The starting design is an antibody Fv, with a heavy chain (HC) and a light chain (LC), modelled against a Fido domain-containing protein from Betaproteobacteria.

Target: MVQFVVIDVENVILIHDAVIGKKELRGLAKDKSLEATLERVHNRLQFGFISDAFDLAACYATFIAKGHCFNDANKRTSAAVLFFILTENGIEINFPTLELGDWIIAIASDMKTEVELAGWLRSHTS

Starting design: VH: QVQLVQSGAEVKKPGSSVKVSCKASGGTFSNYYIHWVRQAPGQGLEWIGRIAIILDRINYNQKFKGRATITADKSTSTAYMELSSLRSEDTAVYYCARKDLLTPSNEIYWGQGTLVTVSS VL: QIQLTQSPSSLSASVGDRVTITCSASSSVYGRYWYQQKPGKAPKAWIYYTSNGYSGVPSRFSGSGSGTDYTLTISSLQPEDFATYYCQQYERGGSTFGGGTKVEIK

Predicted structure:
């Protein structure tokens, strides 16, 4: 019986507000739904596609990075939510910040998959 | 640079409350977890709870739920832990500890500790 | 919620000895930490995520384990290593500490 700590719309917005730059356009993008994006993550939980916290963190990061729900800082928000989800589920990771950034860019451009990201996260927990 | 400065020692009577402060400097206060840990004389470490400041998300050790209250004041970069209905068993050094919330830093910074003595 | 049992509660050893301290959790954990504490001082973070030493931690300290059981090993005990060591876990936004292991000079 595995219960995961999850994140809701309000808390993702708070994280976005913490990582956005001073000259960037803050807030939700027109014609996008953060609610729908997070619902897709929670559906994956419900249908048993998430087996551990690495899968969950990669899922959040992928959907946030590709969902374009914010005007700016979608990738930074994606990375920060990933760290939050791992920490809240008891996983401490020691990996280079630049390498995670490269993974998020690759996910957003379909050069890497969510499953590959989850695998990479696991390899940095020894 | 990064510092956590706690309030001074307190002597309290049974049945009263104590509120320990932890002022953070260096970095961005809202981006931290603040943990509270205590240590009774000659005893081990005991985790009380923590706050994820930006989210105002608080978790308590079940032992302290109902007696401990953890809060933070972003305007003064200060976290607080209040423990009510004090008993002699609550005599301990109370520590705050800081960990980053939004980055993969494993650095943990501890306050200097606050001795709380509960005696009649 | 998750209980950590440390053993032994104390031990006596000589300089140069290999020392092993164990931590057993009531259920599987990921966030497996070790702290060193000397009398009158705040605890110092020593090992994070099972096996990684913090900055300044000597290489004679190593950690290992998975699931419910994990260990701290000192390969050749030095005079400055006499302290109390605590394990800690993080799961589901909560944490607990083990009861501590006091390492004393024989």
């Amino acid at each position: 019986m595995v219960q995961f700590v999850v994140i809701d719309v309000e808390n993702v917005i708070l994280i976005h507000d913490a990582v956005i730059g001073k000259k960037e356009l803050r807030g939700l993008a027109k014609d996008k739904s953060l609610e729908a994006t997070l619902e897709r993550v929670h559906n994956r939980l419900q249908f048993g596609f998430i087996s551990d916290a690495f899968d969950l963190a990669a899922c959040y990061a992928t959907f946030i990075a590709k969902g374009h729900c914010f005007n700016d800082a979608n990738k930074r928000t994606s990375a920060a939510v990933l760290f939050f989800i791992l920490t809240e589920n008891g996983i401490e990771i020691n990996f280079p910040t630049l390498e995670l950034g490269d993974w998020i860019i690759a996910i957003a451009s379909d050069m890497k998959t969510e499953v590959e990201l989850a695998g990479w996260l696991r390899s940095h927990t020894s | 640079q990064v510092q956590l400065v706690q309030s001074g020692a307190e002597v309290k009577k049974p049945g009263s409350s104590v509120k320990v402060s932890c002022k953070a400097s260096g970095g961005t206060f809202s981006n931290y977890y603040i943990h509270w840990v205590r240590q009774a004389p000659g005893q081990g470490l005991e985790w009380i709870g923590r706050i994820a400041i930006i989210l105002d998300r608080i978790n308590y050790n079940q032992k302290f739920k109902g007696r401990a209250t953890i809060t933070a004041d972003k305007s003064t970069s200060t976290a607080y832990m209040e423990l009510s209905s004090l008993r002699s068993e609550d005599t301990a050094v109370y520590y705050c500890a800081r960990k980053d919330l939004l980055t993969p830093s494993n650095e943990i910074y501890w306050g200097q500790g606050t001795l709380v003595t509960v005696s009649s | 919620q998750i209980q950590l049992t440390q053993s032994p509660s104390s031990l006596s050893a000589s300089v140069g000895d290999r020392v092993t301290i164990t931590c057993s959790a009531s259920s599987s954990v990921y966030g497996r930490y070790w702290y060193q504490q000397k009398p009158g001082k705040a605890p110092k973070a020593w090992i994070y995520y099972t096996s990684n030493g913090y900055s300044g931690v000597p290489s004679r300290f190593s950690g290992s384990g998975s699931g419910t059981d994990y260990t701290l090993t000192i390969s050749s005990l030095q005079p400055e290593d006499f302290a109390t060591y605590y394990c800690q876990q993080y799961e589901r936004g909560g944490s607990t500490f083990g009861g501590g292991t006091k390492v004393e000079i024989k």

Numbering runs sequentially along each chain and follows no antibody scheme. HC I54, L55, L101 and L102 cover a largely hydrophobic helical surface that includes target L14, I15, A18 and F84, while HC P104 lies against target F83 and F95. Target E88 meets HC Y33, HC R50 and the backbone of CDR-L3, and target E92 meets HC K99 and LC Y33. All structures here are predictions, and every effect on binding is computed from them rather than measured.

Step 1 is HC K99R in CDR-H3, where the lysine lies against target E92 and forms a salt bridge with it. The mutation is computed to be unfavorable, so the starting design remains the template. The variant cannot be placed reliably on the target. Since the charge is conserved, arginine's larger head group may be a poor fit.

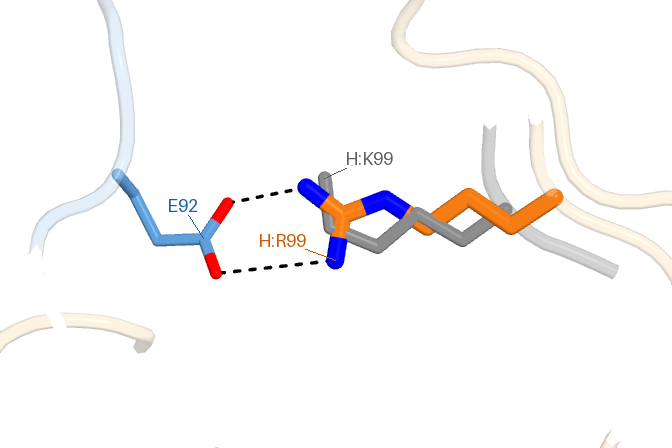
HC K99R is shown beside target E92, with the old side chain gray, the new one orange and the target blue. In every panel, a dashed line is a polar contact in that particular model; the description keeps to bonds found in a majority of the models.

Step 2, HC P104T, replaces the CDR-H3 proline resting on target F83 and F95. It is predicted to destabilize the complex greatly and is dropped. No dependable binding geometry emerges. Proline probably both shapes the loop and offers a nonpolar face to the aromatic rings, and threonine would do neither as well.

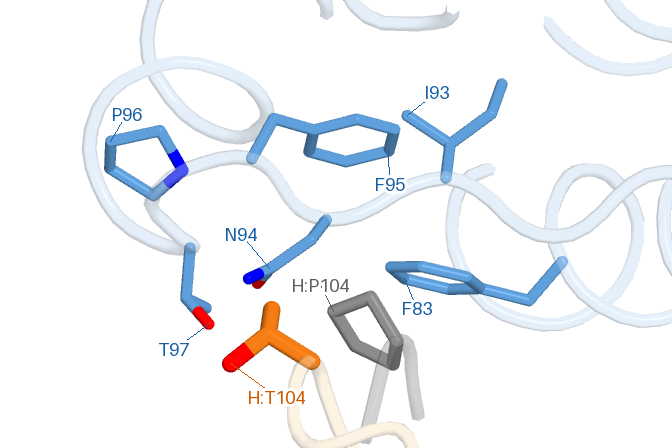
HC P104T is shown with target F83, F95 and neighboring residues.

Step 3 combines HC R57I/LC G93T. The CDR-H2 arginine only grazes target V5, V6, N11, F84 and E88, while the CDR-L3 glycine shares a backbone hydrogen bond with target E88. The pair is expected to reduce affinity sharply, and the template stands. The model gives no trustworthy placement. Losing a positive charge near the glutamate or straining the glycine's turn could each be responsible.

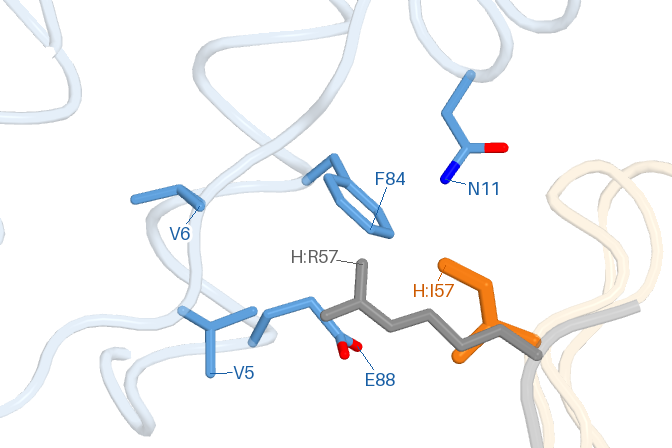
HC R57I is laid onto the template's pose, near target V5, V6, N11, F84 and E88.

Step 4 makes LC Y30S in CDR-L1, where the tyrosine brushes target G90. The computed effect is neutral, and the tyrosine stays. Serine has only faint contact with target N89, G90 and I91, which suggests a peripheral position where the ring adds little.

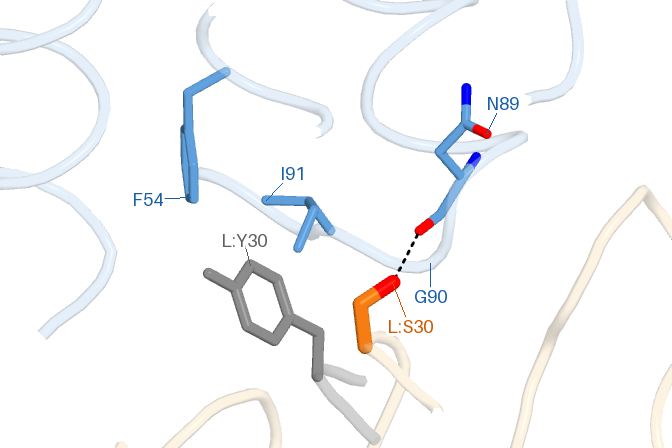
LC Y30S is shown with target F54, N89, G90 and I91.

Step 5 is HC L55F/L102I. In CDR-H2, L55 touches target N11, L14 and F84, and in CDR-H3, L102 touches target I15 and A80. Together the mutations are predicted to stabilize the complex, and both enter the template. HC F55 keeps the leucine's partners and adds target I15, while HC I102 retains only I15. Nearby, HC I54 loses its contact with target A18. The aromatic ring may cover this hydrophobic surface more fully, although neither mutation is tested alone.

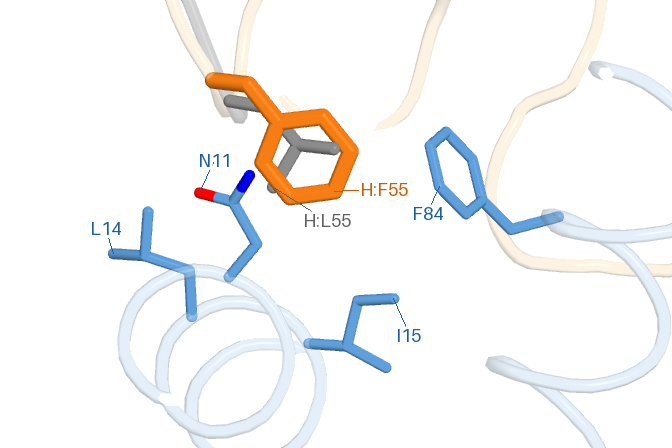
HC L55F is shown with target N11, L14, I15 and F84.

Step 6, HC I54L, changes the adjacent CDR-H2 residue, which now leans on target L14. This is expected to enhance affinity and is carried forward. Leucine spans target L14, I15 and A18. With its branch farther from the backbone, it probably spreads the same nonpolar bulk more effectively along the helix.

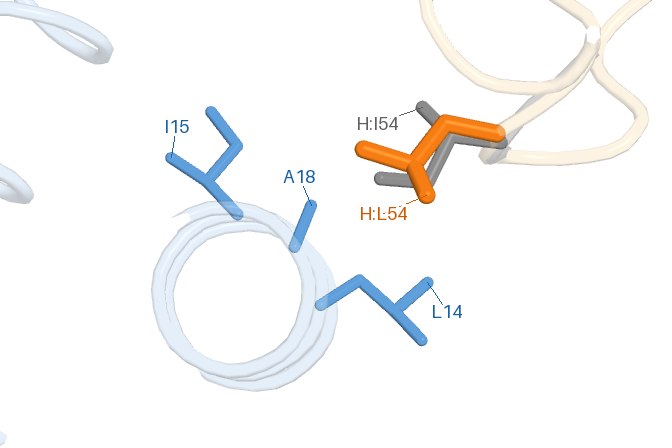
HC I54L is shown with target L14, I15 and A18.

Step 7 is HC Y33F in CDR-H1. The tyrosine sits against target T87 and E88 and hydrogen bonds to the latter. Removing its hydroxyl is computed to be strongly unfavorable, so the template keeps tyrosine. Phenylalanine still touches E88 but loses the hydrogen bond and the T87 contact. A carboxylate covered by the binder likely needs that polar partner.

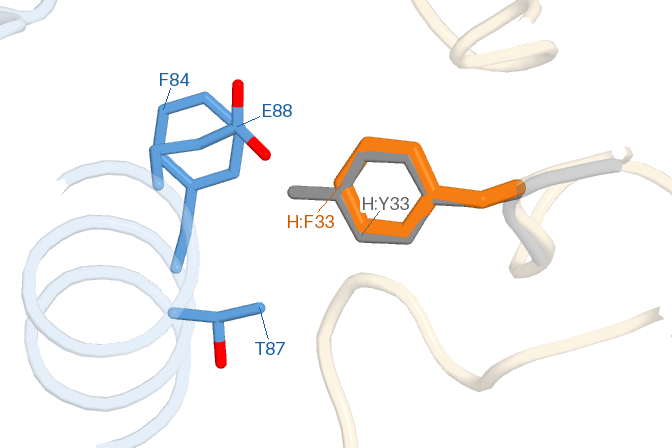
HC Y33F is shown with target F84, T87 and E88.

Step 8 introduces LC Y54H/R92T. In CDR-L2, Y54 skims target E92. In CDR-L3, R92 contacts target V5, hydrogen bonds to the backbone of target Q3, and pairs its own backbone with that of target E88. The mutations are predicted to destabilize the complex, and neither is kept. LC H54 has no consistent contact, and LC T92 keeps V5 but loses the hydrogen bonds, although LC Y49 gains contact with target I91. The lost bonds are a plausible cause, but the histidine may share the blame.

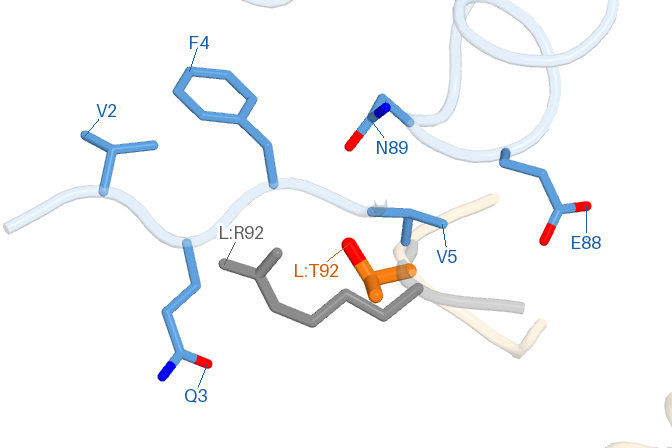
LC R92T is shown with target Q3, V5, E88 and their neighbors.

Step 9, LC Y90K, replaces a CDR-L3 tyrosine that rests against target T87. The change is computed to be favorable and joins the template. The lysine reaches target E92 and forms a salt bridge, while HC K99 gives up its own bridge and simply lies against that glutamate. LC Y33 trades a hydrogen bond to target E92 for one to the backbone of target G90, and HC N106 picks up target N94. The new lysine may be better placed to pair with the acid, though the surrounding shifts could also contribute.

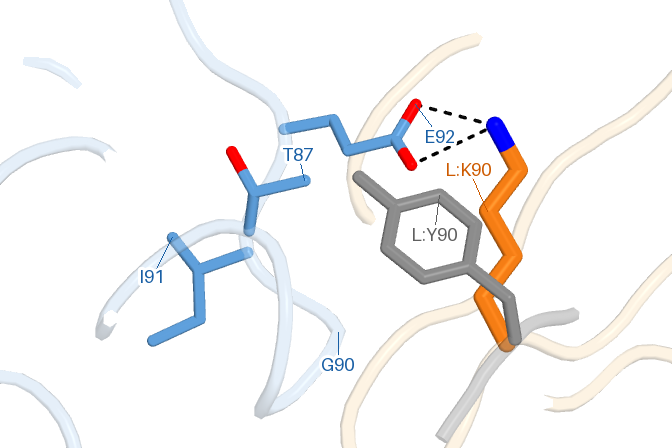
LC Y90K is shown with target T87, G90, I91 and E92.

Step 10 is HC T103I, at a CDR-H3 position that just reaches target F83. Predicted affinity is essentially unchanged, and threonine is retained. Isoleucine makes the same marginal contact, so its extra nonpolar surface apparently goes unused.

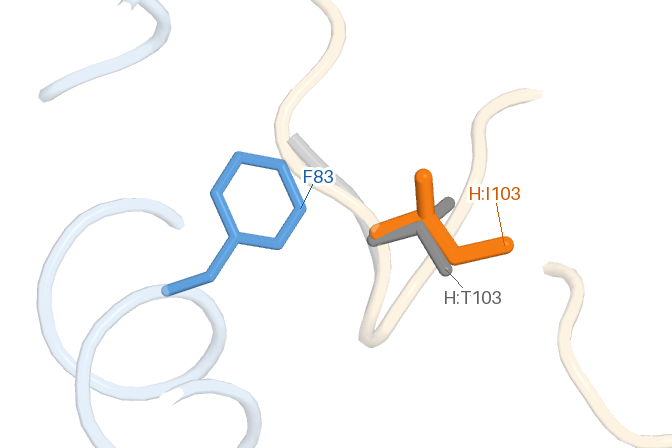
HC T103I is shown with target F83.

Step 11 reverses a charge in CDR-L3 with LC E91R, where the glutamate has only glancing contact with target E88. The complex is predicted to be about as stable as before, and the template does not change. Arginine engages E88 no more closely, probably leaving the charge too distant to matter.

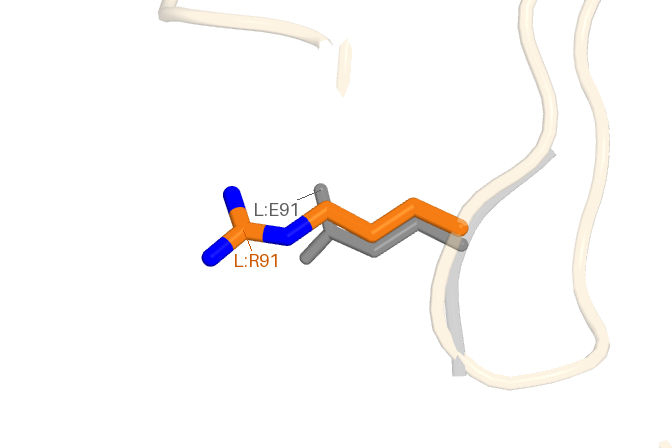
LC E91R is shown with no target residue close enough to be drawn.

Step 12, LC Y48W, alters a framework tyrosine that contacts target I93. It is computed to make little difference and is not adopted. Tryptophan touches both I93 and N94 of the target, and the contacts do not explain why this wider coverage brings no gain.

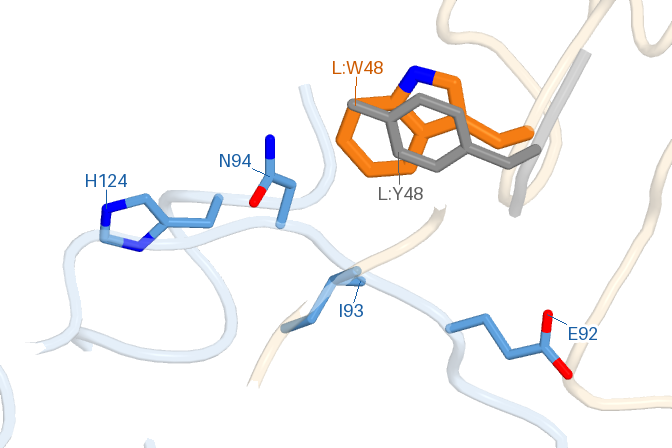
LC Y48W is shown with target E92, I93, N94 and H124.

Step 13 makes HC S105M in CDR-H3, where serine lightly touches target F83 and N94. The mutation is expected to reduce affinity, so serine stays. Methionine finds no lasting partner on the target. The long side chain may disturb the loop while supplying no packing in return.

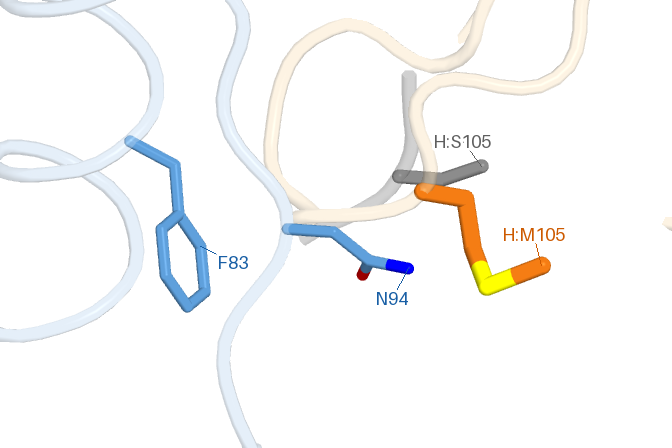
HC S105M is shown with target F83 and N94.

Step 14 is LC G31S, at a CDR-L1 glycine in slight contact with target G90. It is computed to be unfavorable and is set aside. Serine sits more closely against G90, and HC K99 regains its salt bridge with target E92. However, HC N106 loses target N94 and LC Y48 loses target I93, suggesting that even a small side chain here shifts the fit along this target loop.

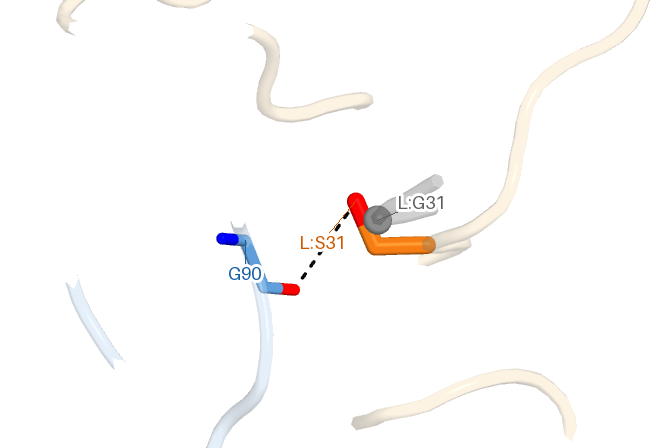
LC G31S is shown with target G90.

The best design overall is the template from step 9, carrying HC I54L/L55F/L102I and LC Y90K. Together these mutations are expected to enhance affinity greatly over the start, and the interface is modelled with confidence.

Final design: VH: QVQLVQSGAEVKKPGSSVKVSCKASGGTFSNYYIHWVRQAPGQGLEWIGRIAILFDRINYNQKFKGRATITADKSTSTAYMELSSLRSEDTAVYYCARKDLITPSNEIYWGQGTLVTVSS VL: QIQLTQSPSSLSASVGDRVTITCSASSSVYGRYWYQQKPGKAPKAWIYYTSNGYSGVPSRFSGSGSGTDYTLTISSLQPEDFATYYCQQKERGGSTFGGGTKVEIK

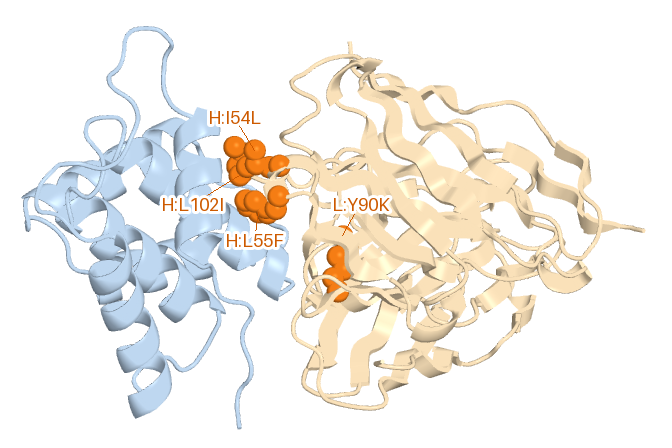
The whole final complex is shown with the target pale blue, the binder pale orange and the side chains that differ from the start as orange spheres.

Against this target, the predictions favor well-fitted nonpolar side chains on the helical surface. Leucine at HC 54 and phenylalanine at HC 55, the latter tested only alongside isoleucine at HC 102, cover target L14, I15, A18 and F84, with HC L101 also on F84. Proline at HC 104 suits target F83 and F95.

The predictions also favor hydrogen bond donors and positive charges around the target's glutamates. Target E88 takes the hydroxyl of HC Y33, salt bridges from HC R50 and R57, and a backbone bond from LC R92, which also reaches target Q3 and V5. Target E92 pairs with a lysine at LC 90, flanked by HC K99 and LC Y33.

The changes to avoid are removing the HC Y33 hydroxyl, swapping HC P104 for threonine, and adding bulk at HC K99, HC S105 or LC G31. The combinations HC R57I/LC G93T and LC Y54H/R92T are also disfavored. At the margins of the interface, extra hydrophobic surface or positive charge brings no predicted benefit.